Engineer: The target is a DUF2267 domain-containing protein from Micromonospora, and the baseline to begin with is a 64-residue minibinder.

Target sequence: MEYEQMIATVRQRADLGENEAVRSVQAVLSVLGERLAGQEADNLAAQLPERLNTSVTRNPQGRRWDIGDFLKHVGDREQVANADQVRLHAQAVLRTVAEALNDDERHDLLAQLPGGIIDLFGVPTPRG

Starting binder sequence: MEFDLDDPDDEAELGRRSRAYGSRIIRKLRAGEPVSAKRMRSYDYYLELWQEARRRRRRRRRRQ

Predicted complex (target, then binder):
């Protein structure tokens, strides 16, 4: 999945303008990278378009963030205070990232995350 | 204590349990099915212990 396609998908899923979508994508990838251990963060970055792989921030040990910590840090980095909006942005980005991964890559990523964060990846959006 | 986080056999068992619960949760989410809070708590428990055991092992190797 190419950079422009990922941004367009996030814009549509979160009802965001382009600049807001780019900020949300960068924020979510940065926080996700720090939640993962260094090798898992490197693996994720390698699967992303070049313009986004540098957004994956590294932490060698991984942060011990639960879902509340995760969303707070996303909000801080994307400069959004409304918690419901931050959750919507994170869901849109994480689902789009998961779609860019093959089945094994996606499974390996999700198995490193607490269940509250996995849940953000998960629910199909109703059509209608 | 049920698990000794410095015991490699216990680290391996925590990894197996975390993987088993994780695979079930991931399968349900891909199918659009709800996951119970109890199952989610069990996964989080084993994942947290497994990741802590791995962090301890990495720290021991760096000190050698």
């Amino acid at each position: 999945m190419e950079y422009e396609q990922m941004i367009a998908t996030v814009r549509q899923r979160a009802d965001l303008g382009e600049n807001e979508a780019v900020r949300s994508v960068q924020a979510v990838l940065s926080v996700l990278g720090e939640r993962l251990a260094g090798q898992e963060a490197d693996n994720l970055a390698a699967q992303l378009p070049e313009r986004l792989n540098t957004s994956v921030t590294r932490n060698p040990q991984g942060r011990r963030w639960d879902i509340g910590d995760f969303l707070k840090h996303v909000g801080d980095r994307e400069q959004v205070a409304n918690a419901d909006q931050v959750r919507l942005h994170a869901q849109a980005v994480l689902r789009t990232v998961a779609e860019a991964l093959n089945d094994d890559e996606r499974h390996d990523l999700l198995a490193q995350l607490p269940g509250g964060i996995i849940d953000l990846f998960g629910v199909p959006t109703p059509r209608g | 204590m049920e698990f000794d986080l410095d015991d490699p056999d216990d680290e391996a068992e925590l990894g197996r349990r975390s993987r088993a619960y994780g695979s079930r949760i991931i399968r349900k989410l891909r199918a659009g099915e709800p996951v119970s809070a109890k199952r989610m708590r069990s996964y989080d428990y084993y994942l947290e212990l497994w990741q802590e055991a791995r962090r301890r092992r990495r720290r021991r190797r760096r000190r050698q």

Everything said here about structure and binding is computed; none of it has been measured. The first mutant pairs two changes on the binder's helix 2: leucine 47 to tyrosine and arginine 55 to phenylalanine. Does it outperform the baseline at binding?

Analyst: No, it is predicted to underperform. In the baseline, Leu47 packs against the target's Gln112, Leu113 and Pro114, while Arg55 hydrogen-bonds to the backbone of Gln61 and lies against Arg64, a like charge. The model places neither new side chain reliably. Perhaps the bulkier tyrosine fits poorly where leucine sat, but the two changes can't be separated. The baseline stays.

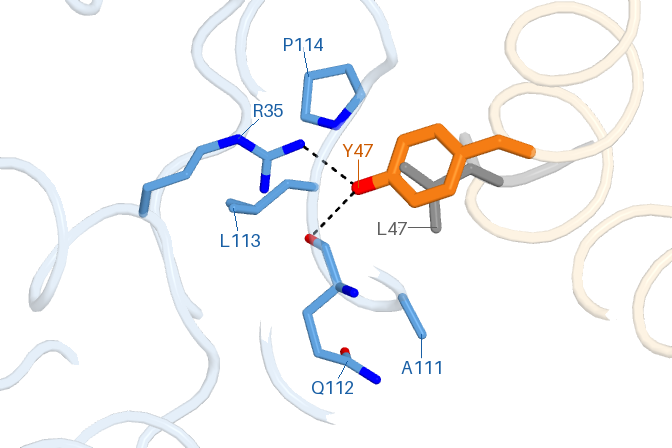
Leucine 47 to tyrosine near target residues Arg35, Ala111, Gln112, Leu113 and Pro114, with the old side chain in gray, the new one in orange and the target in blue. The close-ups each come from a single predicted structure, whose polar contacts are dashed; the discussion ignores those that don't recur across predictions.

Engineer: Next, serine 23 to tyrosine on helix 1, with tyrosine 43 to phenylalanine on helix 2. Would the binder bind better or worse?

Analyst: Much worse, according to the prediction. Ser23 hydrogen-bonds to the target's His107. Tyr43 hydrogen-bonds to the backbone of Leu110, Ala111 and Leu113, and packs on Leu113, Pro114, Gly115 and Ile118. Neither replacement gets a trustworthy position. Phenylalanine has no hydroxyl, so losing those hydrogen bonds is a likely part of the harm, though the serine change may share the blame. The baseline is unchanged.

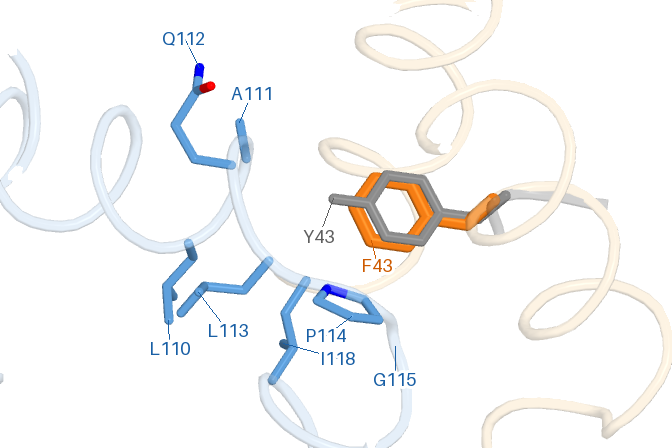
Tyrosine 43 to phenylalanine, laid onto the earlier design's pose, with target residues Leu110 to Gly115 and Ile118.

Engineer: I'm curious whether leucine 29 to valine, a single change on helix 1, leaves the target bound more firmly than the baseline does.

Analyst: No, far less firmly, by the prediction. Leu29 packs on the target's Ile118. Valine is also greasy but smaller, so it may fill that spot less well; the model offers no dependable placement to check this against. The baseline keeps its leucine.

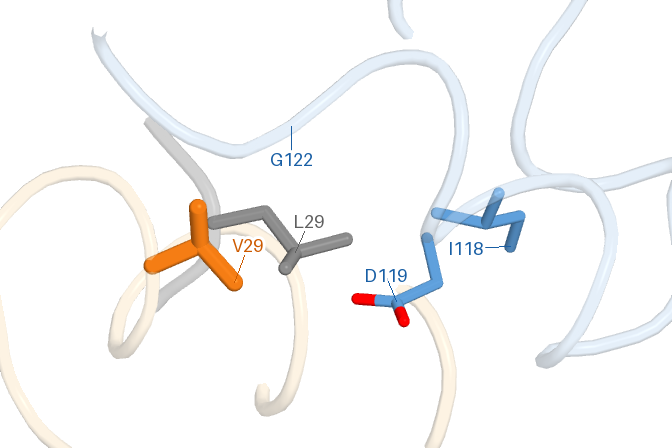
Leucine 29 to valine, laid onto the earlier design's pose, with target residues Ile118, Asp119 and Gly122.

Engineer: Help me understand the effect of leucine 47 to arginine together with glutamine 51 to aspartate, both on helix 2, on how well the binder recognises the target.

Analyst: Predicted recognition suffers badly. Leu47 has its greasy contacts with Gln112, Leu113 and Pro114, and Gln51 hydrogen-bonds to Arg35 and to the backbone of Gln112. The new side chains have no reliable placement. A charged arginine probably suits leucine's greasy surroundings poorly, but the pair hides each change's share. The baseline stands.

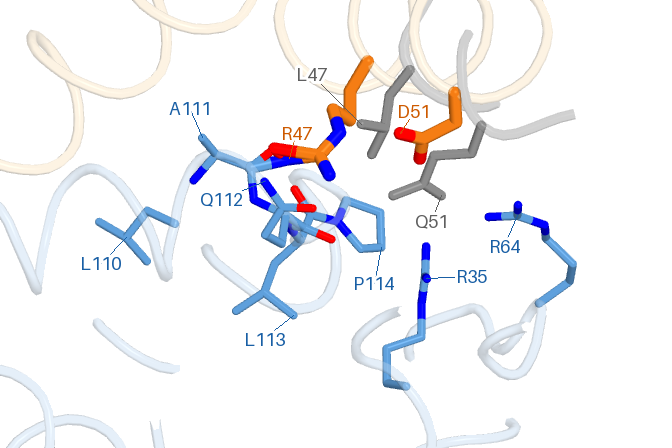
Leucine 47 to arginine and glutamine 51 to aspartate, with target residues Arg35, Arg64 and Leu110 to Pro114.

Engineer: I'm tempted to drop alanine 37 to glutamate, on helix 2, from the panel. Would that mean missing a better binder?

Analyst: No, it is predicted to bind about the same. Neither Ala37 nor Glu37 makes a steady contact with the target, so a neutral result is unsurprising. It isn't carried forward.

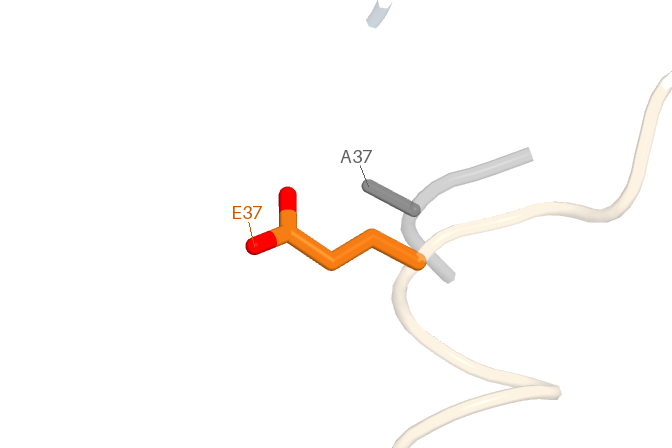
Alanine 37 to glutamate, with no target residue close enough to be drawn.

Engineer: Does isoleucine 26 to alanine, on helix 1, outperform the baseline?

Analyst: No, it is predicted to underperform by a wide margin. Ile26 packs on the target's His107, Leu110 and Ala111. Alanine is much smaller and probably leaves part of that greasy patch uncovered, although its own pose is uncertain. As the only change in this mutant, it points directly at Ile26's importance. The baseline keeps isoleucine.

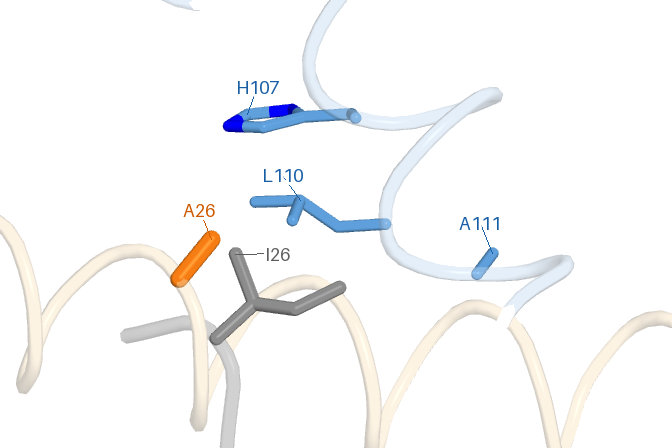
Isoleucine 26 to alanine, with target residues His107, Leu110 and Ala111.

Engineer: Would the binder bind better or worse after arginine 30 to glutamate on helix 1 and glutamate 48 to aspartate on helix 2?

Analyst: Better, the prediction says. Arg30 sits close to the target's Arg106, positive beside positive. Glu30 instead forms a salt bridge with Arg106 and packs on Val123. Glu48 has no steady contact, whereas Asp48 forms a salt bridge with Arg64. Two new pairings of opposite charge probably help, though their shares aren't known. Both changes enter the baseline.

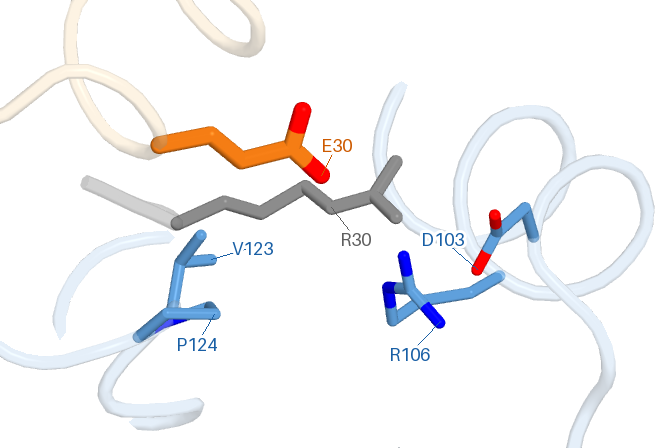
Arginine 30 to glutamate, with target residues Asp103, Arg106, Val123 and Pro124.

Engineer: On that new baseline, do glycine 22 to alanine on helix 1 and arginine 55 to alanine on helix 2 leave the target bound more firmly?

Analyst: Yes, more firmly, as modelled. Ala22 gains packing on the target's Ala111, where Gly22 had no steady contact. Arg55 hydrogen-bonds to the backbone of Gln61, Gly62 and Arg63, but lies near the like charges of Arg35 and Arg64; Ala55 makes only slight contact with Gln61. Relief from that repulsion may outweigh the lost hydrogen bonds, but the pair doesn't show which change matters. Both are kept.

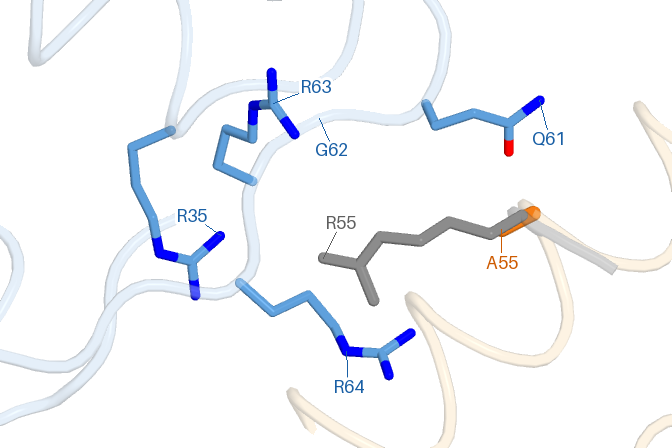
Arginine 55 to alanine, with target residues Arg35, Gln61, Gly62, Arg63 and Arg64.

Engineer: What do tyrosine 43 to histidine and arginine 62 to alanine, both on helix 2, do to recognition?

Analyst: Recognition is expected to suffer. His43 keeps a hydrogen bond to the backbone of Leu113 and some packing on Pro114, but loses Tyr43's other contacts with Leu110, Ala111, Gly115 and Ile118. Gln51 also loses its hydrogen bond to the backbone of Gln112. Arg62 only grazed Gln61, and Ala62 has no steady contact. Histidine's smaller ring probably covers less of the surface. The baseline keeps Tyr43 and Arg62.

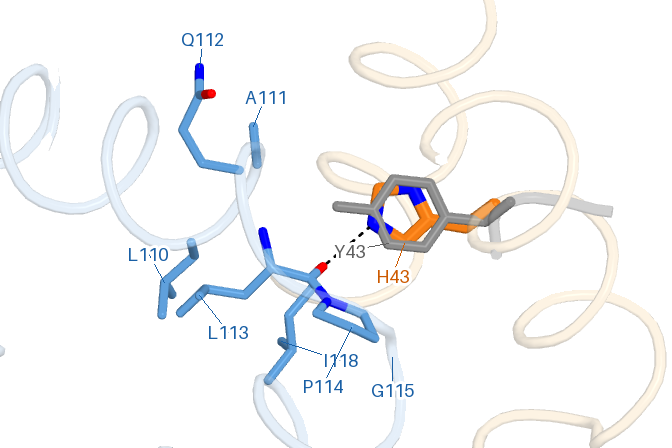
Tyrosine 43 to histidine, with target residues Leu110 to Gly115 and Ile118.

Engineer: Leucine 29 to valine again, now on the updated baseline. If I drop it, do I miss a better binder?

Analyst: Yes, keep it; it is predicted to bind better here. Leu29 now has only weak contact with Ile118, Asp119 and Val123, while Val29 packs on Ile118 and Asp119. Ile25 and Ile26 also gain packing on Ile118, though Tyr43 loses its hydrogen bond to the backbone of Leu110. The smaller side chain may let its neighbours settle closer. Why the same change fared so badly in the starting design isn't clear from the contacts. Val29 joins the baseline.

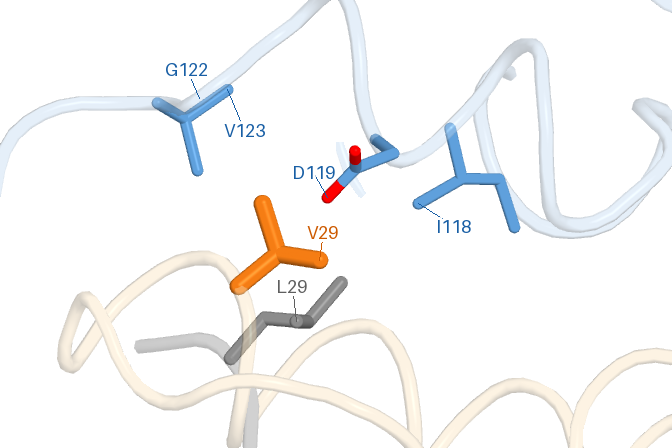
Leucine 29 to valine, with target residues Ile118, Asp119, Gly122 and Val123.

Engineer: Does the mutant with alanine 22 back to glycine and isoleucine 26 to leucine, both on helix 1, outperform that?

Analyst: No, it is predicted to underperform heavily. Gly22 loses the packing on Ala111. Leu26 still packs on His107 and Leu110 but no longer on Ile118. Elsewhere, Tyr43 regains its hydrogen bond to the backbone of Leu110, while Asp44 stops packing on Pro114. Lost greasy contact is a plausible cause, with the shares unresolved. Ala22 and Ile26 stay in the baseline.

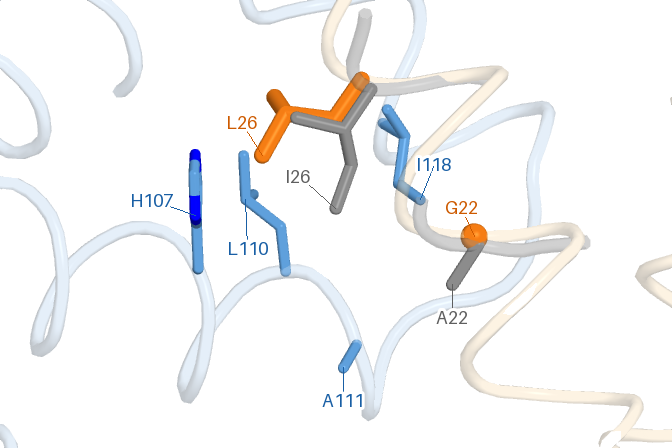
Isoleucine 26 to leucine and alanine 22 to glycine, with target residues His107, Leu110, Ala111 and Ile118.

Engineer: And isoleucine 26 to leucine combined with aspartate 44 to valine on helix 2: better or worse?

Analyst: Much worse, by the computed ranking. Asp44 hydrogen-bonds to the backbone of Gly115 and packs on Pro114; Ile26 packs on His107, Leu110 and Ile118. The new side chains can't be placed with confidence. Valine's side chain cannot make aspartate's hydrogen bond, which may contribute, but the leucine change came with it. The baseline holds.

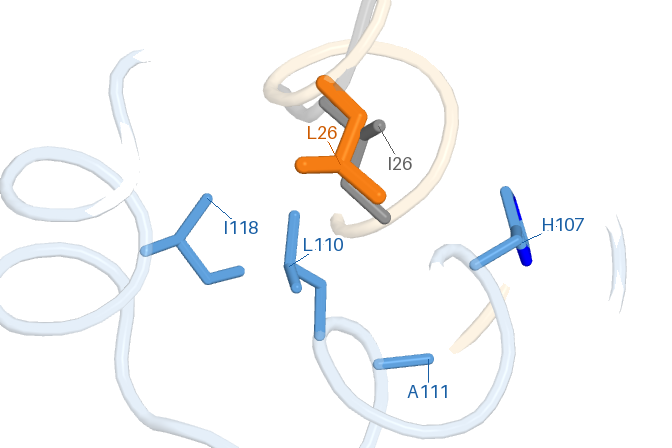
Isoleucine 26 to leucine, laid onto the earlier design's pose, with target residues His107, Leu110, Ala111 and Ile118.

Engineer: Would alanine 31 to glycine on helix 1 and glutamate 52 to tyrosine on helix 2 hold the target more firmly?

Analyst: No, just as firmly, as far as the model can tell. Position 31 has no steady target contact either way. Glu52 forms a salt bridge with Arg64, and Tyr52 makes only faint contact with it. Asp48 also pairs with Arg64, which may soften the loss. Neither change is adopted.

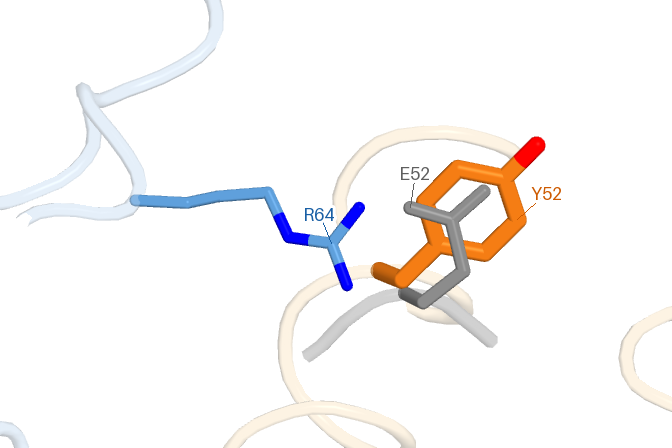
Glutamate 52 to tyrosine, with target residue Arg64.

Engineer: How does glutamate 30 back to arginine, by itself, affect recognition?

Analyst: Recognition is predicted to decline. The salt bridge between Glu30 and the target's Arg106 gives way to two positive charges close together, and that repulsion is the likely reason. This single change supports glutamate 30 in its own right. The baseline keeps it.

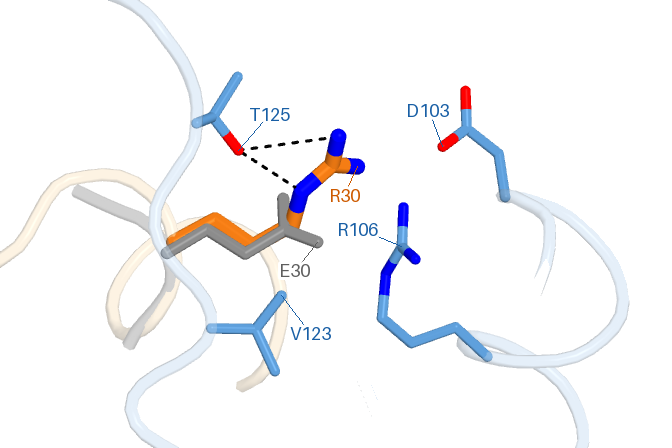
Glutamate 30 to arginine, with target residues Asp103, Arg106, Val123 and Thr125.

Engineer: Should I drop isoleucine 25 to tryptophan on helix 1 with arginine 54 to histidine on helix 2?

Analyst: Yes, drop it; predicted binding falls sharply. Trp25 actually gains contacts, packing on Gly115 as well as Ile118 and hydrogen-bonding to Asp119. But His54 has no steady contact, so Arg54's salt bridge with the target's Glu40 is gone. That lost charge pairing may be the cause, though a strained fit for tryptophan can't be excluded. The baseline keeps both original residues.

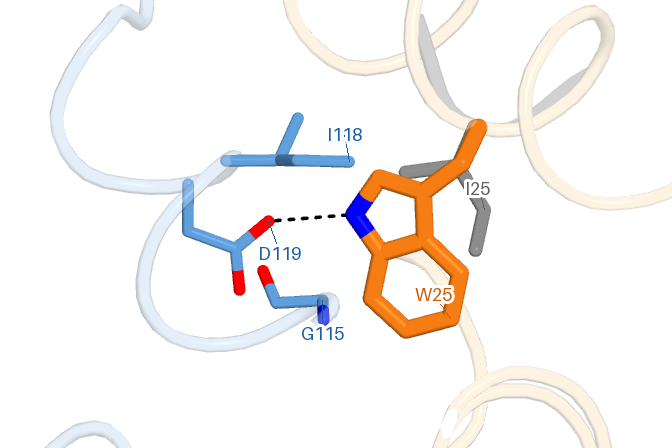
Isoleucine 25 to tryptophan, with target residues Gly115, Ile118 and Asp119.

Engineer: Does a mutant with aspartate 48 to arginine and glutamine 51 to isoleucine, both on helix 2, outperform the baseline?

Analyst: No, it is predicted to fall far short. Asp48 forms a salt bridge with Arg64, and its backbone hydrogen-bonds to the same residue. Gln51 hydrogen-bonds to Arg35 and to the backbone of Gln112. The replacements lack a confident pose, but arginine would probably repel Arg64, and isoleucine's side chain cannot hydrogen-bond. Which matters more is unknown. The baseline is unchanged.

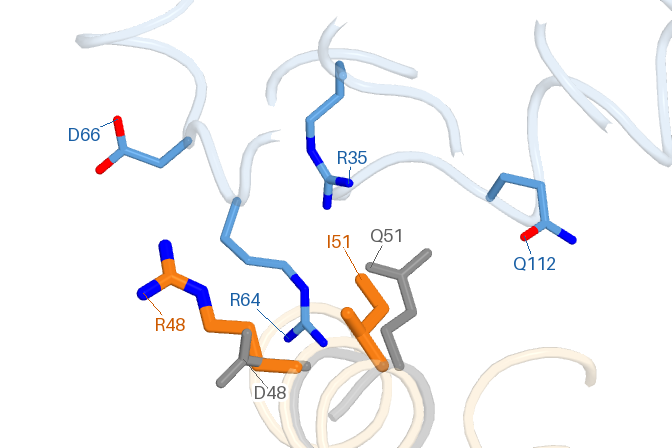
Glutamine 51 to isoleucine and aspartate 48 to arginine, laid onto the earlier design's pose, with target residues Arg35, Arg64, Asp66 and Gln112.

Engineer: Would the binder bind better or worse after arginine 61 to glutamate, near the end of helix 2?

Analyst: Better, on the prediction. Neither Arg61 nor Glu61 steadily touches the target. Elsewhere, Arg54 gains a hydrogen bond to Gln112 and Arg58 gains one to Gln39. Those may contribute, but the contacts don't show how position 61 brings them about. Glu61 is carried forward.

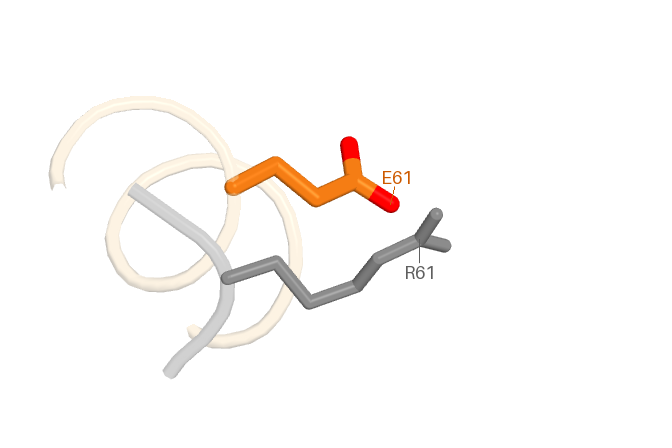
Arginine 61 to glutamate, with no target residue close enough to be drawn.

Engineer: So which design finishes as the overall best?

Analyst: This last one. It carries alanine 22, valine 29, glutamate 30, aspartate 48, alanine 55 and glutamate 61, and is predicted to bind far better than the starting design.

Final binder sequence: MEFDLDDPDDEAELGRRSRAYASRIIRKVEAGEPVSAKRMRSYDYYLDLWQEARARRRRRERRQ

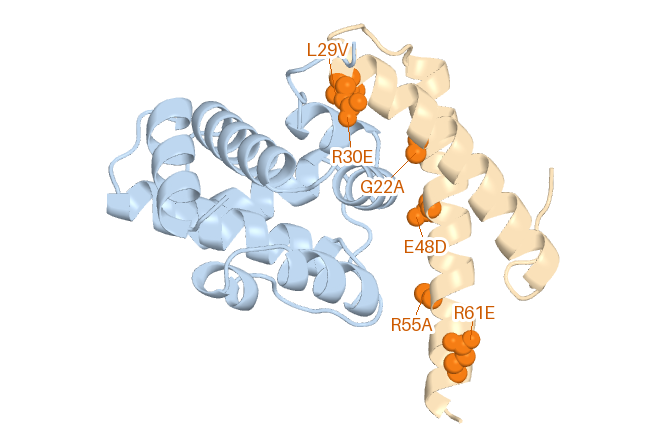
The whole final complex, with the target in pale blue, the binder in pale orange and the side chains that differ from the start as orange spheres.

Engineer: What does this target want from a binder?

Analyst: The predictions favor a greasy face on helix 1. Isoleucine 26 has the firmest support: alanine alone is much worse, and leucine does badly in both pairings. Isoleucine 25 and valine 29 cover the target's Ile118, and alanine 22 reaches Ala111. Valine 29 depends on context, since it helps only in the later baseline.

On helix 2, tyrosine 43 looks best kept, as it combines ring packing with hydrogen bonds to the target's backbone; phenylalanine and histidine both lose out, each alongside another change. Leucine 47 suits the surface around Leu113 and Pro114 better than tyrosine or arginine appears to, with the same caveat. Aspartate 44 and glutamine 51 supply polar contacts that seem worth preserving.

Charge should complement the target. Glutamate 30 opposite Arg106 is supported by a single change, and aspartate 48 opposite Arg64 fits the same logic. Arginine 54 suits Glu40. Avoid positive charge facing Arg106 or Arg64, and avoid trimming the greasy contacts. Position 52 seems more forgiving, position 37 looks neutral, and position 61 shows that a residue away from the interface can still shift the prediction.